The target is a cytochrome b5 heme-binding domain-containing protein from Mesangiospermae.

Target sequence: MAAQGIADAVQAYTGLSPAAAFTVGEITLEQLRAYDGKDPAKSILIAIRGQVYDVSRGRLFYGPQGPYSLFAGRDASRALALMSFDLNDLTGDLEGLSPDELEVLQDWEEKFKERYPVVGHLPGENGTAGAQPDHEAEKA

Starting nanobody, numbered sequentially along its chain: QLQLVESGGGLVQAGGSLRLSCTASGSASRMGWFRQGPGKEREFVAYIRLSSGSTYYADSVKGRFTISRDNAKNTLYLQMNSLKSEDTAVYYCAALDPFTGPDTVWGKGTRVTVSS

The two are predicted to dock like this:
Amino acid sequence: MAAQGIADAVQAYTGLSPAAAFTVGEITLEQLRAYDGKDPAKSILIAIRGQVYDVSRGRLFYGPQGPYSLFAGRDASRALALMSFDLNDLTGDLEGLSPDELEVLQDWEEKFKERYPVVGHLPGENGTAGAQPDHEAEKA
Amino acid sequence: QLQLVESGGGLVQAGGSLRLSCTASGSASRMGWFRQGPGKEREFVAYIRLSSGSTYYADSVKGRFTISRDNAKNTLYLQMNSLKSEDTAVYYCAALDPFTGPDTVWGKGTRVTVSS
């Protein structure tokens, strides 16, 4: 197979493409917002506790007209813990959450890992575990 | 096994109204309506969270369609008012997987045709 770049390989090799693995690596929240489903040529991504999930196969739900479109391109950590559709809860800030709410978030993380591939991670201490050699520095 | 059966589809003139029904053989936490127009992909219409009664609508139907349920009959409704030709579609009842999507259970659909 000729090309290994995910996006370039798919475009360059329409008739002969291998299965291409999609990854984004380390991605900021600002960059993440480009993956909100409005561009049909891009994946739909959601961040949960520092990991970035590709939810593109769930476009019926996360796409611009879907019932979960508010999560697309956003950090959904607090919203999932609280089971909230409030835009103010679309943040990775988990301060003040009860142990029960954090357990709810963990349950959602497990469900997302079963259903959607992890394709990247956010920078920083909150939820960034396996992507950085020095991530044991703090809170990891 | 959860099964969903839609009914109430038919031919209606533009500006008219129609009510769709969906009877479920068991429980679901969230139920909704999706539709697929001729030559188009399936799209979201409305859903209701059964625990809270909270409702959510696609922009194209807000103010015209109302989703509701009758718990005693285990039946979901979609009241469709001010119908337009672009509402022509097969309408599917769905029992939604919360937040993740892939385990959604679908009915077989009921056909709505809006003539002008």

All structures and outcomes here are computed, with each variant judged by a score for its predicted interface and not by an experiment.

## Variant 1

Q: The binder's F99 rests against target F71, L80, M83, F85 and W108, with backbone hydrogen bonds to Y62 and Y68. What does F to Q at position 99 do?

A: It ranks worse than the starting design, which remains the template. The model cannot place this variant reliably, but a polar amide probably suits these hydrophobic neighbours poorly.

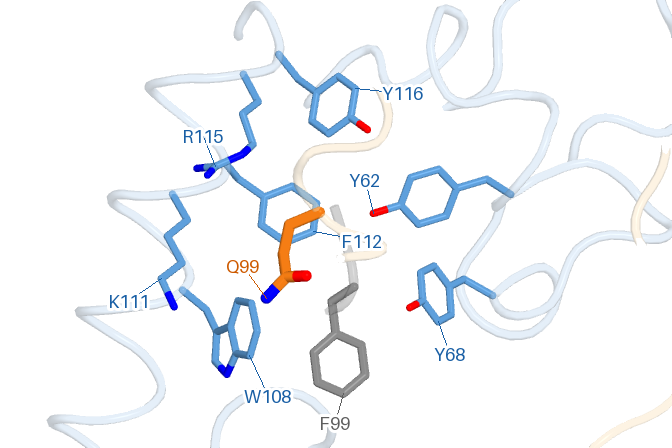
F to Q at position 99, overlaid on the template's pose, with the old side chain gray, the new one orange and target residues, including Y62, Y68 and W108, blue. These views use one predicted model apiece and draw its polar contacts as dashes; some don't hold up in repeat predictions, and the text doesn't count them.

## Variant 2

Q: The binder's R30 only grazes target Y68, M83 and F85. How does R to K at position 30 fare?

A: The variant is inferior by the score, and its binding geometry is uncertain. Keeping the positive charge is apparently not enough, though such faint contacts do not explain the loss.

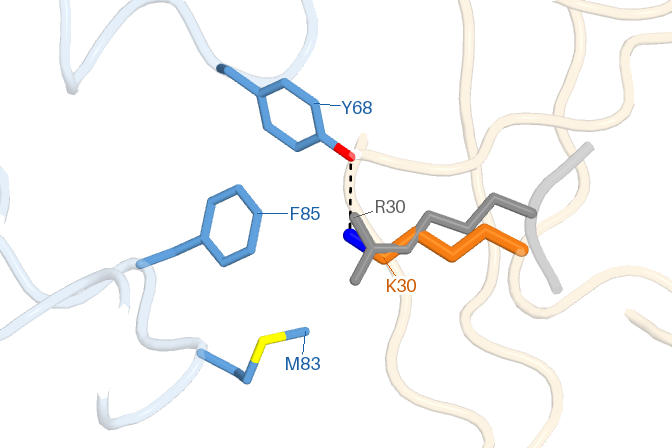
R to K at position 30, near target Y68, M83 and F85.

## Variant 3

Q: What follows from T to Y at position 104, where the binder's T lies against target F61?

A: The mutation is predicted to destabilize the complex. No dependable arrangement emerges, and one possibility is that the ring is too large for the space beside F61.

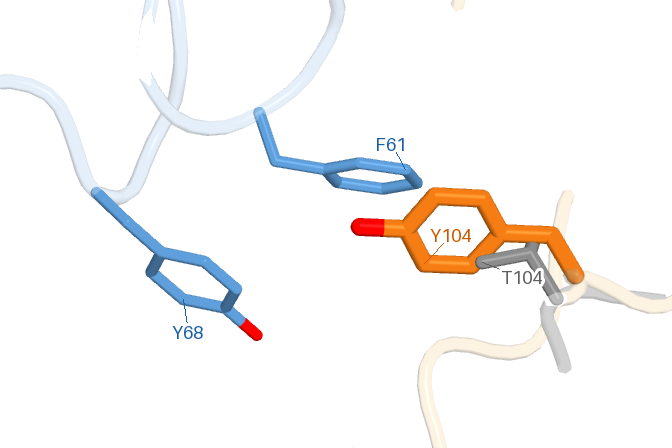
T to Y at position 104, overlaid on the template's pose, with target F61 and Y68.

## Variant 4

Q: The binder's P102 touches target Y116. What is the effect of P to L at position 102?

A: This variant ranks far better and becomes the template. L102 keeps target Y116 and also reaches R57 and R115. Elsewhere, binder D59 gains a backbone hydrogen bond to target Q65, and binder L96 meets target P67. L may pack along the hydrocarbon stems of the target's R side chains, although the gain could also reflect how this particular template settles as a whole.

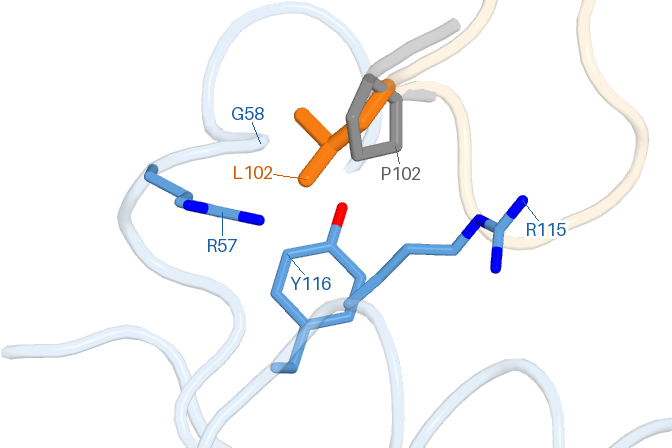
P to L at position 102, among target R57, G58, R115 and Y116.

## Variant 5

Q: The binder's T100 contacts target K111, F112 and R115 and makes a backbone hydrogen bond to Y116. How does T to M at position 100 compare?

A: It is superior by the score and is carried forward. M100 retains those interactions and adds packing against target W108 and Y116. Binder W106 gains target F61, while binder F99 loses target F112. The longer, flexible, nonpolar side chain probably fills this aromatic patch more fully.

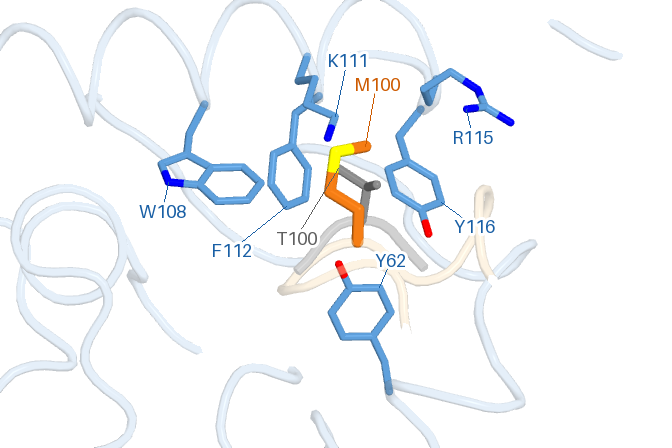
T to M at position 100, with target W108, K111, F112, R115 and Y116.

## Variant 6

Q: The binder's D97 forms a salt bridge with target K111 and a backbone hydrogen bond to Y68. What happens with D to E at position 97?

A: By the model, the variant is less likely to bind. The backbone bond survives, but the salt bridge disappears and binder W106 leaves target F61. The extra length may put the charge in an awkward place.

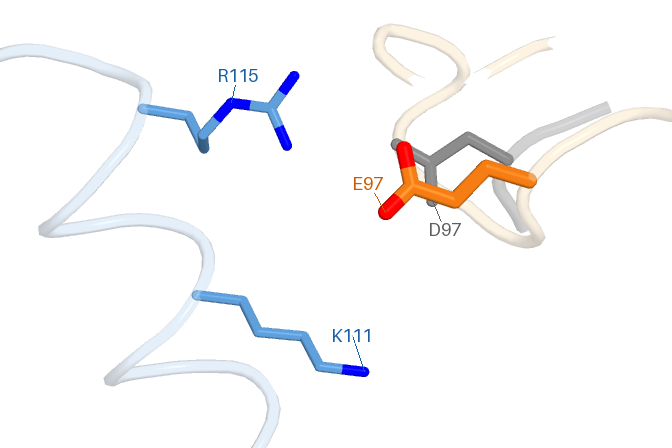
D to E at position 97, beside target K111 and R115.

## Variant 7

Q: What about F to I at position 99, where the binder's ring sits among target F71, L80, M83, F85 and W108?

A: The mutation is predicted to be damaging. I99 keeps the backbone bonds and much of the packing, and picks up target F112, but loses M83 and F85. Hydrophobicity alone seems insufficient without the reach of the flat ring.

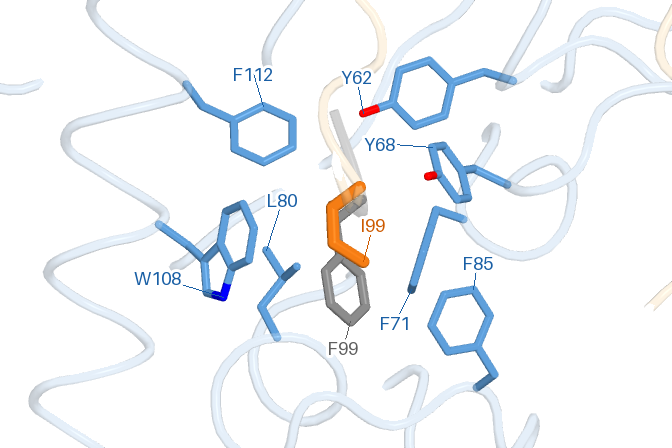
F to I at position 99, among target F71, L80, F85, W108 and F112.

## Variant 8

Q: The binder's L102 lies against target R57, R115 and Y116. Where does L to Y at position 102 rank?

A: It ranks far worse than the template. Y102 contacts only target R115, and binder W106 loses target F61. A bulky, rigid ring probably cannot settle where a smaller aliphatic residue fits.

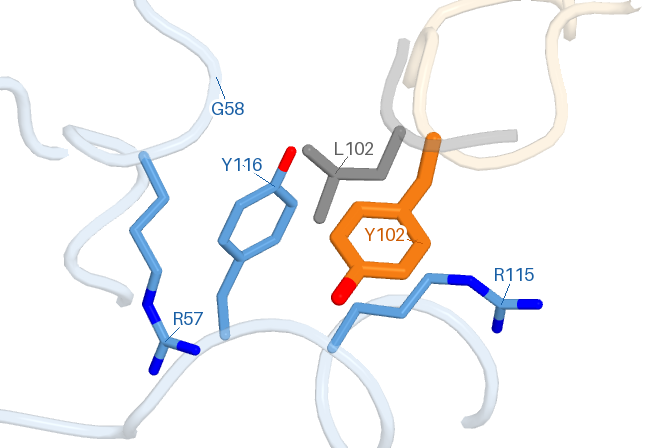
L to Y at position 102, with target R57, G58, R115 and Y116.

## Variant 9

Q: In the current template, binder R30 leans on target F85. What does R to K at position 30 do in this setting?

A: The result is far inferior by the score, again with no trustworthy placement. Since both residues are positive, side-chain shape may matter more than charge beside F85.

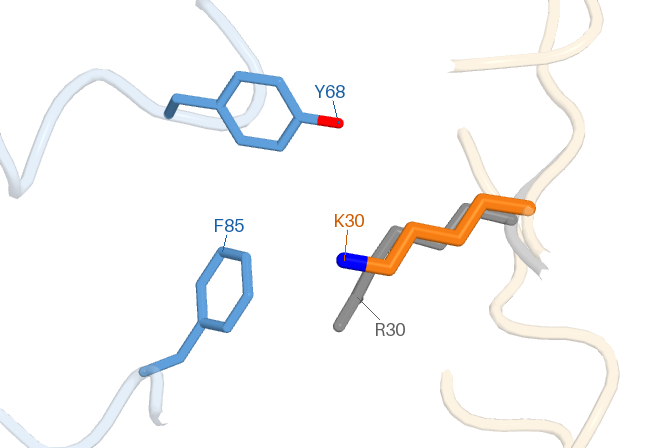
R to K at position 30, beside target Y68 and F85.

## Variant 10

Q: The binder's Y47 rests on target P67. How does the model respond to Y to F at position 47?

A: It finds the variant less likely to bind. F47 keeps target P67 and adds F85, and binder P98 gains target W108, while binder W106 loses target F61. These mixed changes do not clearly explain why removing the hydroxyl is unfavorable.

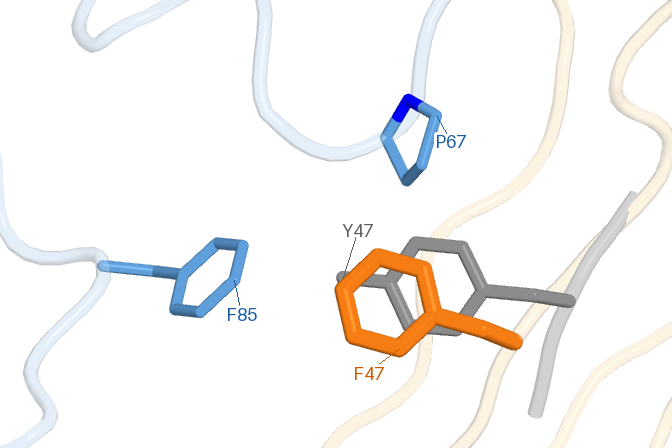
Y to F at position 47, with target P67 and F85.

## Variant 11

Q: The binder's F99 combines hydrophobic packing with backbone hydrogen bonds to target Y62 and Y68. What comes of F to P at position 99?

A: It is predicted to destabilize the complex greatly. P99 gains target F112 but loses M83, F85 and the bond to Y68. Binder D97 also loses its bond to target Y68, and binder L96 parts from target P67. P is short, lacks a backbone NH and restricts the chain, so it likely disturbs both packing and loop shape.

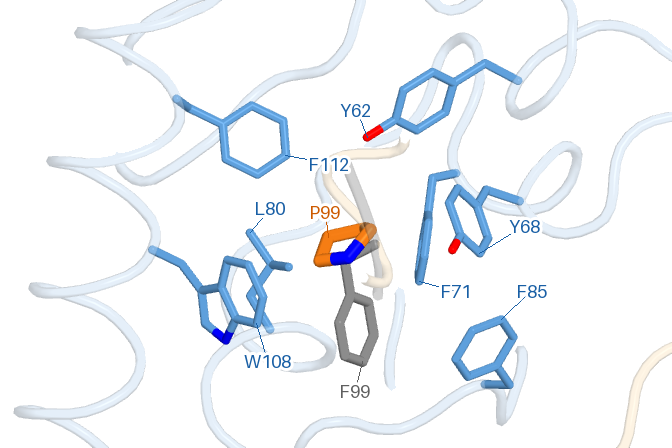
F to P at position 99, among target Y62, Y68, F71, L80, F85 and W108.

## Variant 12

Q: The binder's G101 makes only glancing contact with target F61 and Y68. What does G to I at position 101 bring?

A: The variant ranks far worse, and the model finds no convincing way to seat it. There may be no room for a branched side chain, or the loop may need backbone angles that G adopts most easily.

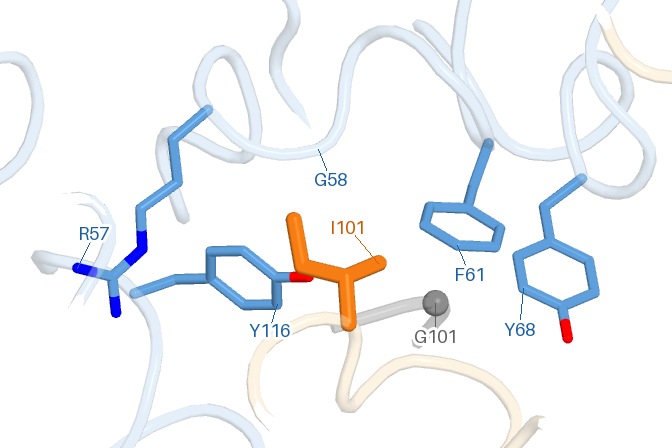
G to I at position 101, near target R57, G58, F61, Y68 and Y116.

## Variant 13

Q: How does F to N at position 99 fare, replacing the binder ring that contacts target F71, L80, M83, F85 and W108?

A: It is predicted to be severely damaging. The complex is too uncertain for its contacts to be read, but a small polar group would presumably leave this hydrophobic pocket underfilled.

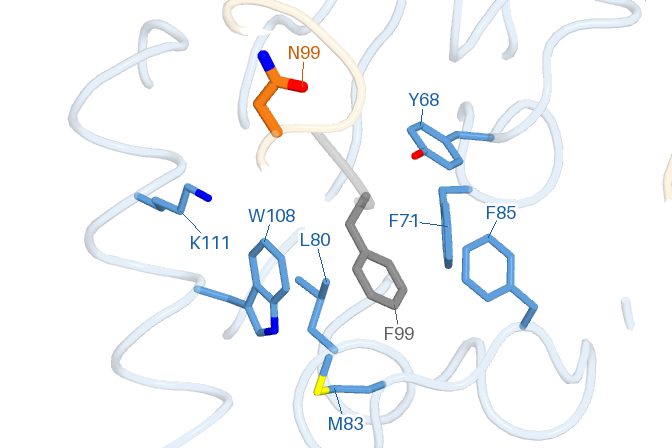
F to N at position 99, overlaid on the template's pose, with target F71, L80, M83, F85 and W108.

## Variant 14

Q: With binder R30 touching target F85, what is the effect of R to I at position 30?

A: The mutation is predicted to be advantageous and joins the template. I30 touches the same target F85, so the contacts alone do not explain the gain. A compact nonpolar side chain may suit that ring better than a long, charged R or K.

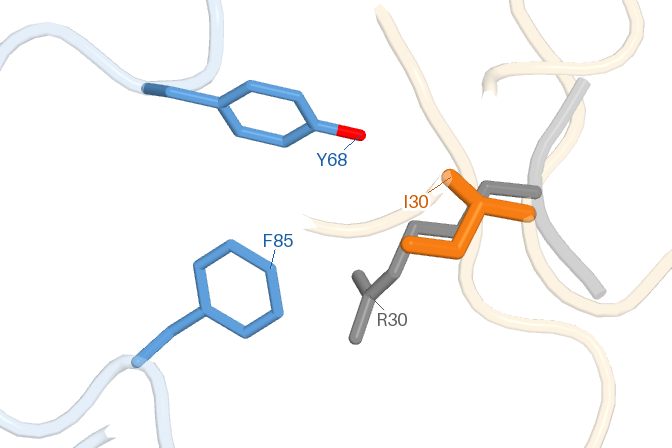
R to I at position 30, beside target Y68 and F85.

## Variant 15

Q: In this template, binder D97 has its backbone hydrogen bond to target Y68 but shows no salt bridge. What follows from D to N at position 97?

A: The model makes this variant much less likely to bind. N97 keeps the bond, yet binder I30 loses target F85 and binder L96 loses target P67. As E also ranks worse here, both the short length and the charge of D may help position the loop.

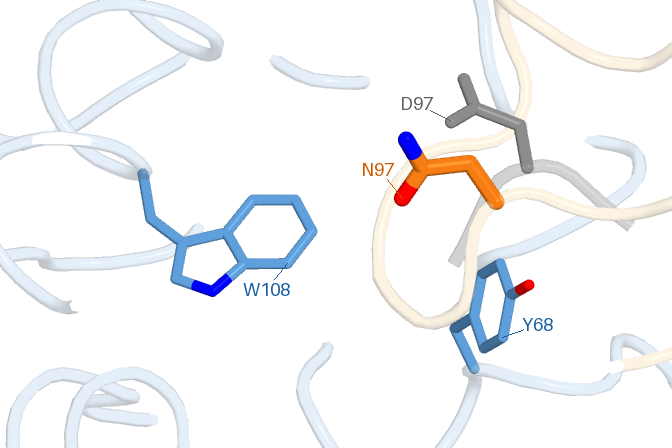
D to N at position 97, with target Y68 and W108.

## Variant 16

Q: The binder's P98 just brushes target Y68 and W108. How does P to A at position 98 compare?

A: It is far inferior by the score. A98 has only marginal contact with target Y68 and K111. Binder F99 loses its backbone bond to target Y62, binder I30 loses target F85, and binder L96 shifts from target P67 to F61. The rigidity of P probably holds its neighbours in place.

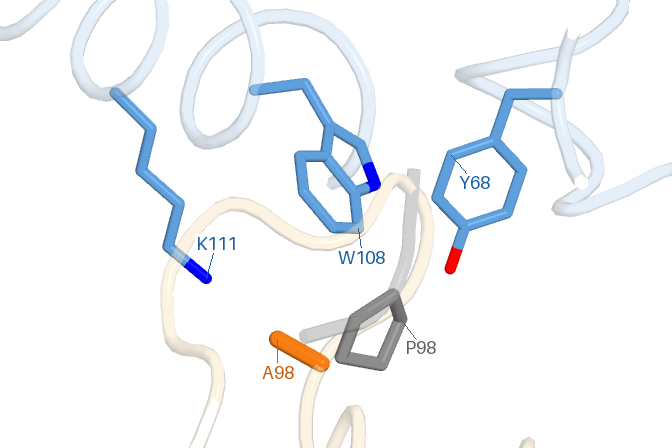
P to A at position 98, near target Y68, W108 and K111.

## Variant 17

Q: The binder's L102 contacts target R57, R115 and Y116. What happens with L to P at position 102, which restores the starting residue?

A: The mutation is predicted to be tolerated, ranking about the same, and the template keeps L. P102 touches target R115 and Y116 but not R57, and binder M100 gains a backbone hydrogen bond to target Y62. The earlier advantage of L seems to depend on context, perhaps because binder M100 and I30 now support the interface.

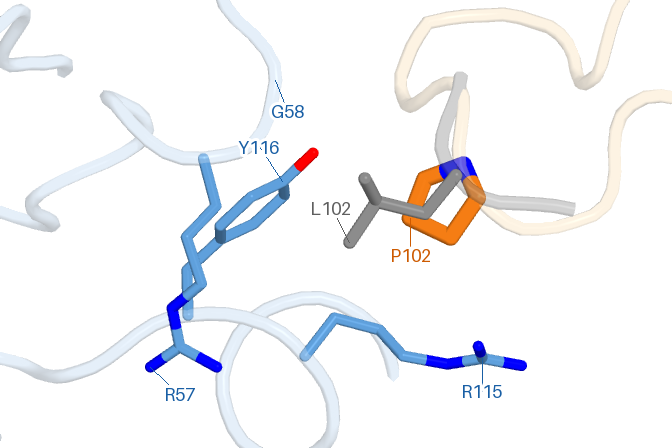
L to P at position 102, with target R57, G58, R115 and Y116.

## The best design

The best design carries R to I at position 30, T to M at position 100 and P to L at position 102. It ranks far better than the start, and its interface is predicted with confidence.

Final sequence: QLQLVESGGGLVQAGGSLRLSCTASGSASIMGWFRQGPGKEREFVAYIRLSSGSTYYADSVKGRFTISRDNAKNTLYLQMNSLKSEDTAVYYCAALDPFMGLDTVWGKGTRVTVSS

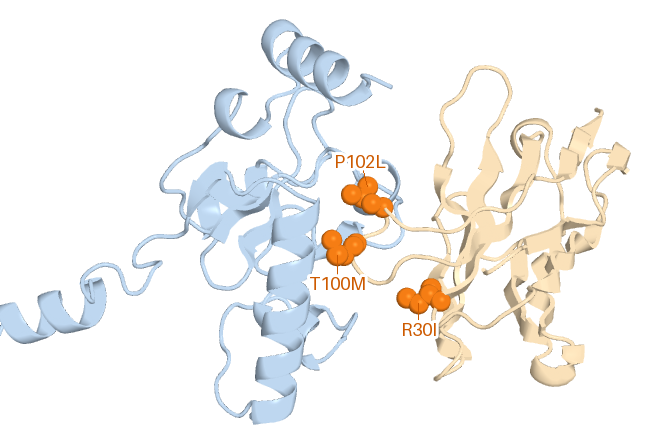
The final complex, with the target pale blue, the binder pale orange and the side chains that differ from the start as orange spheres.

## What the predictions favor

The modelled interface centres on the binder loop from 96 to 104. At 99, the predictions favor F, whose ring spans target F71, L80, M83, F85 and W108, over Q, N, I or P. At 100 they prefer the long, nonpolar M to T, against target W108 through Y116. Position 102 takes a modest aliphatic residue near target R115 and Y116, with L and P about equal once binder I30 and M100 are present.

Outside that loop, the predictions favor I at binder position 30, against target F85, and Y at 47, against target P67. Binder F34 and W106 cover target L60 and F61, and binder D103 forms a salt bridge with target R115, though no variant tests these positions.

The predictions also favor keeping binder D97, P98 and G101, which probably shape the loop despite making little direct contact. They argue against polar side chains at 99, a bulky Y at 102 or 104, and K at 30. Even mild-looking mutations, such as D to E at position 97 or Y to F at position 47, rank worse against this target.